A binder to this site on the DUF3572 domain-containing protein from Rhodobacterales had to suit mixed chemistry: a mostly helical surface where hydrophobic side chains lay among polar and acidic ones. Covering such a surface displaces water, which is costly for any polar group left without a partner.

Target sequence: MLQEEAEIVALNALTWLASEGLLDAFQGATGADRSQIAAAAGQPEFLGAVLDFVLMRDDWVQGVCDAQDLPYEGLLRARAALPGGDLPHWT

Starting nanobody sequence: QLQLVESGGGLVQAGGSLRLSCTASGSFYNAGWFRQGPGKEREFVAYIQYDGGITYYADSVKGRFTISRDNAKNTLYLQMNSLKSEDTAVYYCAANDDRRDSSLVWGKGTRVTVSS

Here is the predicted structure of the unmutated complex.
Amino acid sequence: MLQEEAEIVALNALTWLASEGLLDAFQGATGADRSQIAAAAGQPEFLGAVLDFVLMRDDWVQGVCDAQDLPYEGLLRARAALPGGDLPHWT
Amino acid sequence: QLQLVESGGGLVQAGGSLRLSCTASGSFYNAGWFRQGPGKEREFVAYIQYDGGITYYADSVKGRFTISRDNAKNTLYLQMNSLKSEDTAVYYCAANDDRRDSSLVWGKGTRVTVSS
């Protein structure tokens, strides 16, 4: 997966969090304030953190994947293509 | 087989404005604009949700650029105001063509040159 594709997957996930009223939970979990979330949405490192947050709960993973018609493996590939991902070849 | 064609690029003086259009061959899902400046990697510019409800911007363009869409015309727009020399790039639209596939369909790009 290209990094640009992974950025869109993560932006789709952030959009889902906003639509479900979960931005307060994201802010509490990551330490990012509301103004920082809007400003940081274009930063690949921040988008990696969005996916990390979603991956913490199975019901959020299911919701994000269902909203995008995205398989779970696609979400994992997107995380791996963003900065700080657990890429199999960088250890 | 979604196809995307950008238009509206050109030469503009710093401080000027330009509006890019991206015409799609059919309906598309979530979409965005990217750009590649001379000698640089392609970078994110703006994103819009399929129903237009949510938008995000790169920090470098926030407050100056506005993404929008007209789904009845299968068209994505980027209004660029207060242009700077660092905005000089080839601008690409990209979209998910199907909810089931997270891969992007890309346009061929339109060149924007901002002269001082």
């Amino acid at each position: 997966m290209l990094q640009e594709e992974a950025e869109i997957v993560a932006l789709n996930a952030l959009t889902w969090l906003a639509s479900e009223g979960l931005l307060d939970a994201f802010q509490g979990a990551t330490g990012a304030d509301r103004s920082q979330i809007a400003a940081a949405a274009g930063q690949p490192e921040f988008l990696g953190a969005v996916l990390d947050f979603v991956l913490m709960r199975d019901d959020w993973v299911q919701g994000v994947c269902d909203a995008q018609d995205l398989p779970y493996e696609g979400l994992l590939r997107a995380r791996a293509a963003l900065p700080g991902g657990d890429l199999p070849h960088w250890t | 087989q979604l196809q995307l064609v950008e238009s509206g690029g050109g030469l503009v003086q710093a401080g000027g404005s330009l509006r890019l259009s991206c015409t799609a061959s059919g309906s598309f899902y979530n979409a965005g604009w990217f750009r590649q400046g001379p000698g640089k990697e392609r970078e994110f510019v703006a994103y819009i949700q399929y129903d237009g409800g949510i938008t995000y911007y790169a920090d470098s363009v926030k407050g100056r650029f506005t993404i929008s869409r007209d789904n009845a015309k299968n068209t994505l727009y980027l209004q660029m105001n207060s242009l700077k020399s660092e905005d000089t790039a080839v601008y690409y639209c990209a979209a998910n063509d199907d909810r089931r596939d997270s891969s992007l369909v890309w346009g061929k790009g339109t060149r924007v040159t901002v002269s001082s």

All structures and binding outcomes here were predicted computationally, and none was measured. Each design made one substitution in the baseline, the best binder up to that point. Residues are numbered sequentially along each chain, not by an antibody scheme.

## Design 1: Y56L

Y56L left the nanobody a weaker predicted binder. The tyrosine had rested against the target's hydrophobic L11, L14 and A41, whereas the leucine variant could not be placed with confidence. Leucine is hydrophobic too, so the patch probably favored a broad ring.

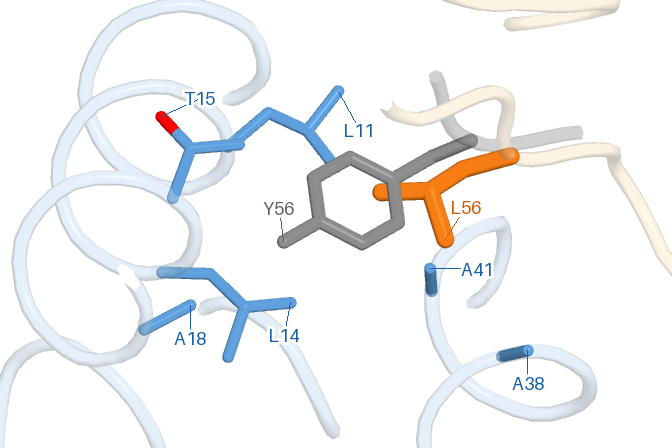
Y56L, with the old side chain in gray, the new one in orange, and target residues including L11, L14 and A41 in blue. Throughout, dashed lines are the polar contacts of just the one model drawn; the discussion ignores those that don't recur across predictions.

## Design 2: N96G

With N96G, the modelled hold on the target loosened. N96 had hydrogen-bonded to target N12, and no reliable pose emerged without it. Glycine removes the amide and makes the backbone more flexible, and either may have hurt.

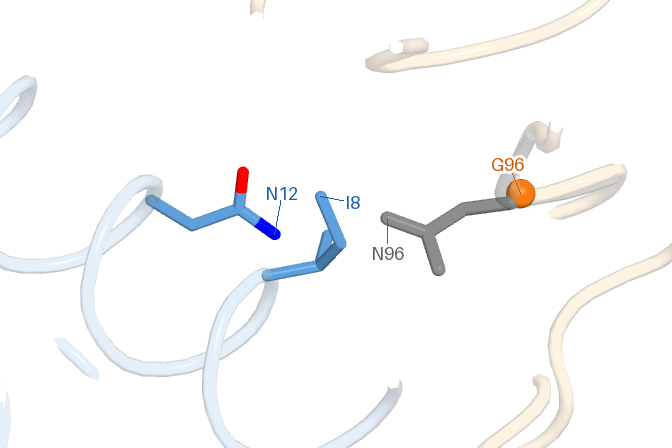
N96G laid onto the baseline pose, near target I8 and N12.

## Design 3: Q49N

The Q49N variant showed improved predicted binding and became the baseline. Glutamine had packed against target T15, which the shorter asparagine only grazed. Elsewhere, binder S102 gained a backbone-to-backbone hydrogen bond with target Q68 and packing against L70, so the benefit may have been indirect.

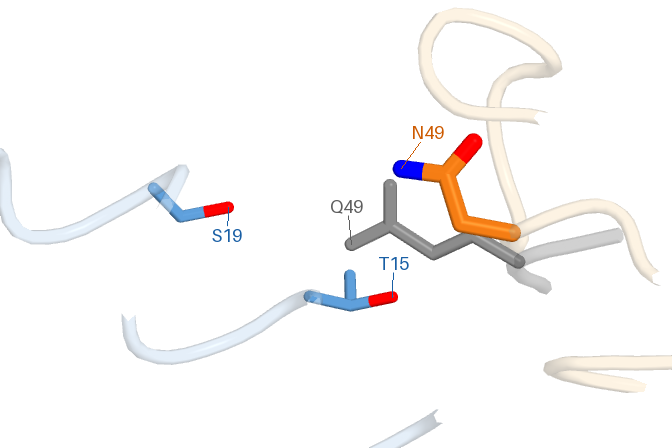
Q49N beside target T15 and S19.

## Design 4: Y47I

Y47I was predicted to make a much weaker binder. Y47 had lain against target L11 while hydrogen-bonding to N12 and T15. Isoleucine has neither the ring nor the hydroxyl for that double role, and the variant's placement was uncertain.

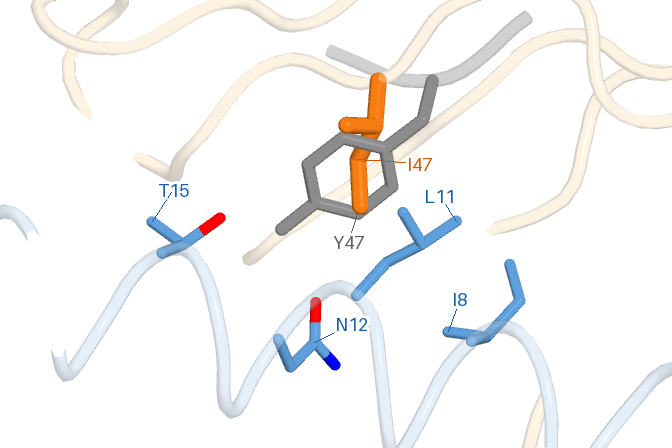
Y47I with target I8, L11, N12 and T15.

## Design 5: L104W

After L104W, the computed grip was far looser. Leucine had fitted against target E5 and I8, but tryptophan yielded no dependable model of the complex. Its bulk may have been too much for the space beside this helix.

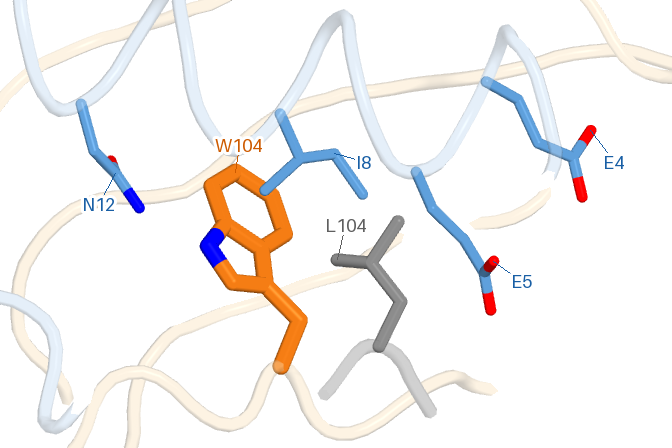
L104W near target E4, E5, I8 and N12.

## Design 6: N30Y

The N30Y variant showed reduced binding in the prediction. N30 had both packed against and hydrogen-bonded to target N12, and the variant lacked a convincing pose. Tyrosine can form hydrogen bonds, but probably could not reproduce the compact pairing of amides.

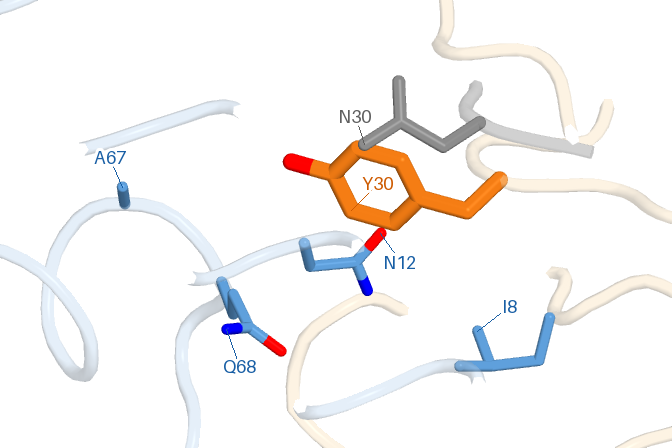
N30Y among target I8, N12, A67 and Q68.

## Design 7: Y47R

Y47R left a far weaker modelled binder. Tyrosine's packing on target L11 and bonds to N12 and T15 gave way to an ill-defined complex. Arginine offers hydrogen-bond donors, but its flexible, charged chain was apparently a poor replacement for a rigid, neutral ring.

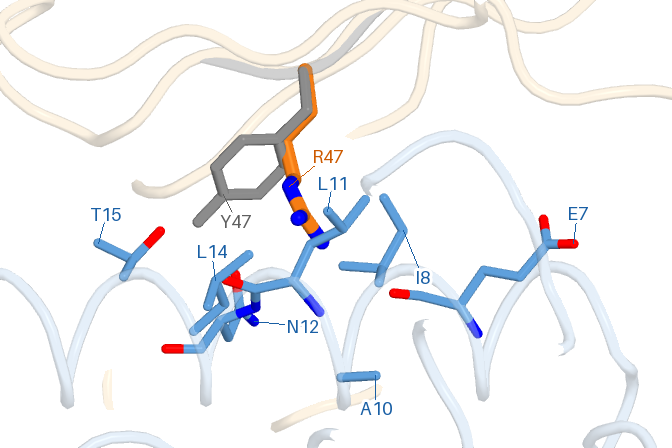
Y47R superimposed on the baseline pose, with target residues including L11, N12 and T15.

## Design 8: R100S

R100S greatly loosened the predicted hold. The arginine had only brushed target Q68 and D69, yet the serine variant could not be positioned reliably. Such light contacts did not explain so large a loss.

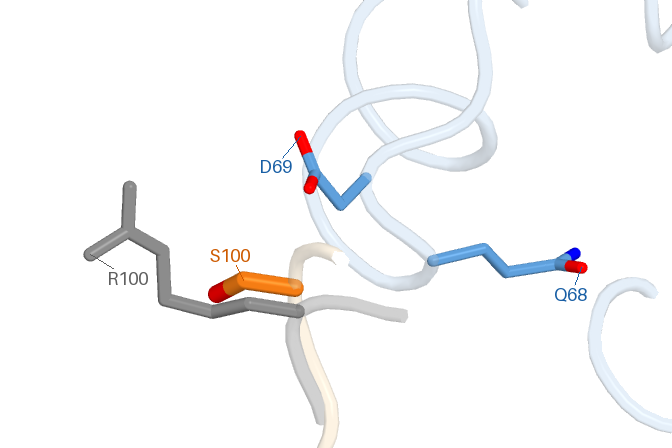
R100S laid onto the baseline pose, beside target Q68 and D69.

## Design 9: D101R

The D101R variant showed greatly improved computed binding and became the baseline, with Q49N retained. Aspartate had scarcely reached target Q68 and D69. Arginine packed against both, and binder S102 gained a hydrogen bond to the D69 backbone. Exchanging a negative charge for a positive one beside acidic D69 plausibly helped this loop settle.

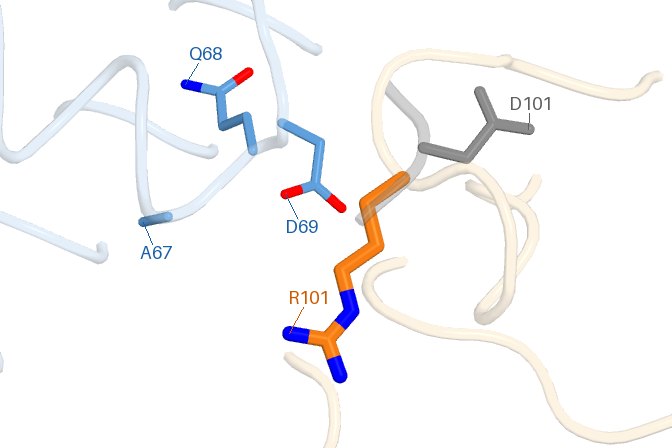
D101R with target A67, Q68 and D69.

## Design 10: N30L

N30L made the nanobody a much weaker predicted binder. Asparagine had still packed against and hydrogen-bonded to target N12, while leucine gave no trustworthy pose. Because the side chains are similar in size, the missing amide was the likely cause.

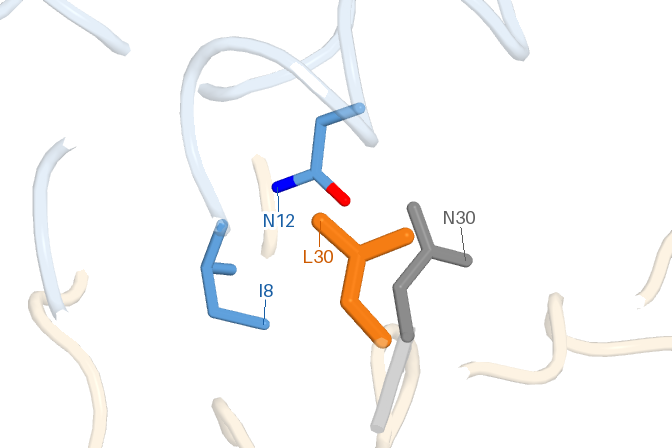
N30L superimposed on the baseline pose, near target I8 and N12.

## Design 11: S102L

With S102L, the modelled grip became far looser. Leucine kept the backbone bond to target Q68 and the packing on L70, and even reached P71, but lost serine's hydrogen bond to the D69 backbone. Extra hydrophobic contact apparently could not repay that loss.

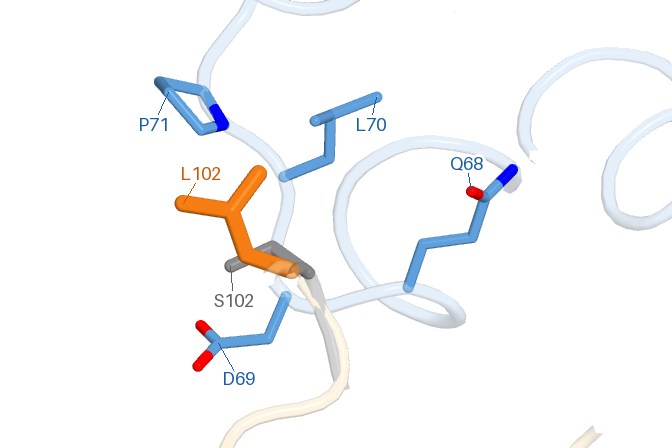
S102L alongside target Q68, D69, L70 and P71.

## Design 12: Y47F

The Y47F variant showed sharply reduced predicted binding. Phenylalanine stayed against target L11 but lost the packing and hydrogen bonds with N12 and T15. Since only the hydroxyl was removed, this was the clearest evidence that the position needed a polar tip on its ring.

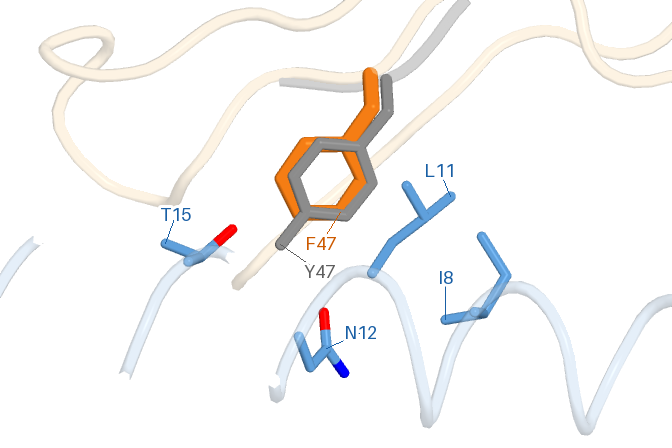
Y47F facing target I8, L11, N12 and T15.

## Design 13: R101L

R101L left the binder far weaker in the model. Leucine retained arginine's contact with target Q68 but not D69, and binder S102 lost its bond to the D69 backbone. Merely avoiding a negative charge here seemed insufficient; arginine's reach or positive charge probably mattered.

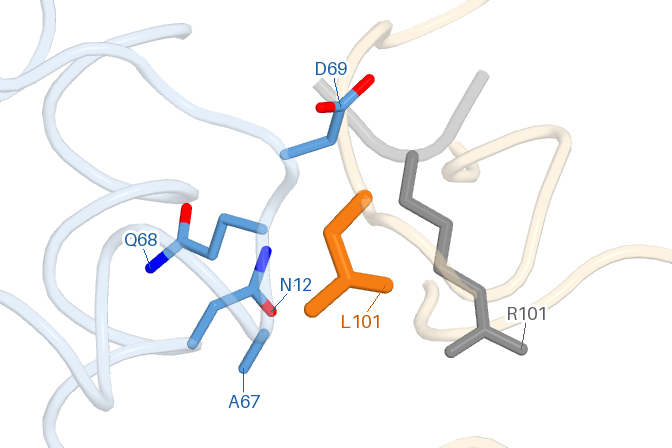
R101L near target N12, A67, Q68 and D69.

## Design 14: Y56W

Y56W tightened the predicted hold and joined Q49N and D101R in the baseline. Tryptophan kept tyrosine's contacts with target L11, L14 and A41, extended to I37 and A38, and hydrogen-bonded to T15. Its larger ring system, which carries an NH donor, appeared to suit a hydrophobic patch with a polar rim.

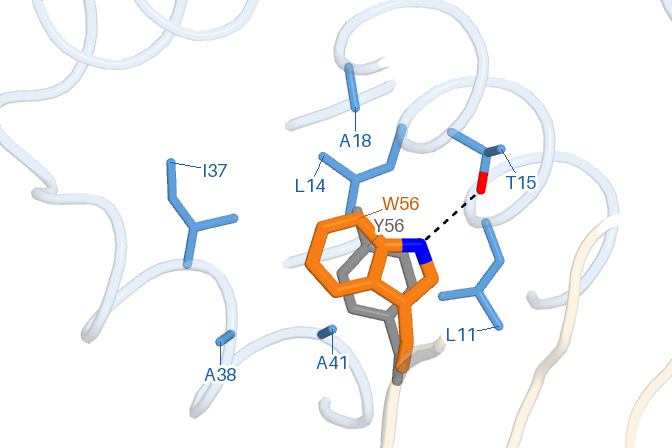
Y56W with target residues including L11, L14, T15, I37, A38 and A41.

## Design 15: W56F

The W56F variant showed reduced modelled binding. Phenylalanine still met target L11, L14 and A41, but gave up I37, A38 and the hydrogen bond to T15. Aromatic character alone seemed not to be enough, though the effects of size and hydrogen bonding could not be separated.

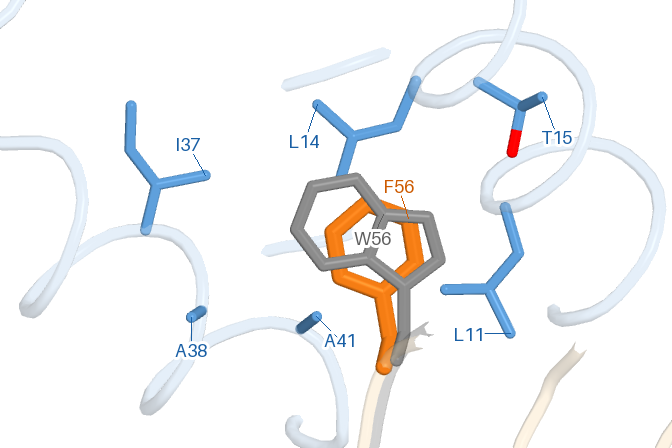
W56F among target L11, L14, T15, I37, A38 and A41.

## Design 16: R99D

R99D left an about equally good predicted binder and was not carried forward. Although R99 had shared a backbone hydrogen bond with target D69 at the start, it had no consistent target contact in this baseline, and neither did aspartate. That probably explained why the charge reversal was tolerated.

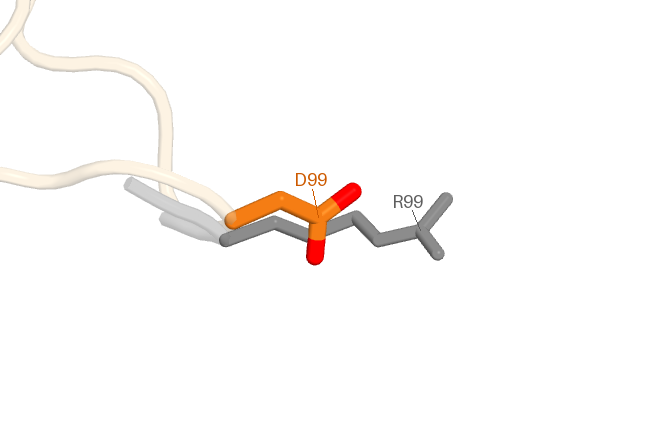
R99D, with no target residue close enough to be drawn.

## What the predictions favored

The best binder overall was design 14, which combined Q49N, Y56W and D101R. Its interface was confidently modelled, and its predicted binding was far better than the starting nanobody's.

Final sequence: QLQLVESGGGLVQAGGSLRLSCTASGSFYNAGWFRQGPGKEREFVAYINYDGGITWYADSVKGRFTISRDNAKNTLYLQMNSLKSEDTAVYYCAANDDRRRSSLVWGKGTRVTVSS

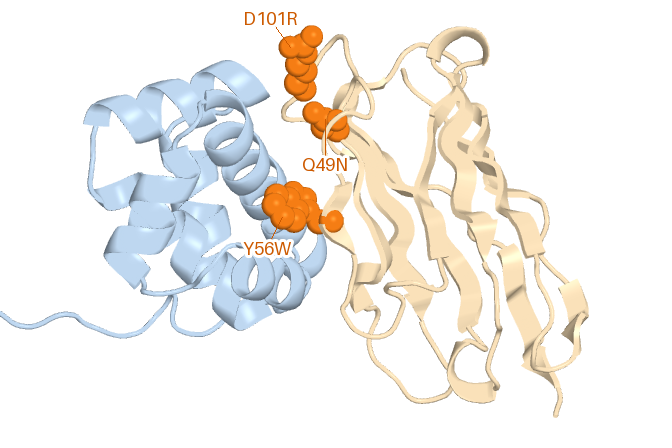
The final complex, with the target pale blue, the binder pale orange and the side chains introduced by Q49N, Y56W and D101R as orange spheres.

Around target N12 and T15, the predictions favored well-placed polar groups: the amides of binder N30 and N96 and the hydroxyl of Y47, with asparagine preferred to glutamine at 49. On the target patch of L11, L14, I37, A38 and A41, tryptophan at binder position 56 did better than the smaller side chains tried. Along target Q68 to L70, they favored a long, positive R101 beside a small, hydrogen-bonding S102.

Binder F34, R42, F44, I54 and W106 added packing but were never varied. The changes to avoid, by these predictions, were stripping away hydrogen-bonding groups, enlarging N30 to tyrosine or L104 to tryptophan, and trading R101 for leucine or R100 for serine. Added hydrophobic bulk was favored only where the existing hydrogen bonds survived.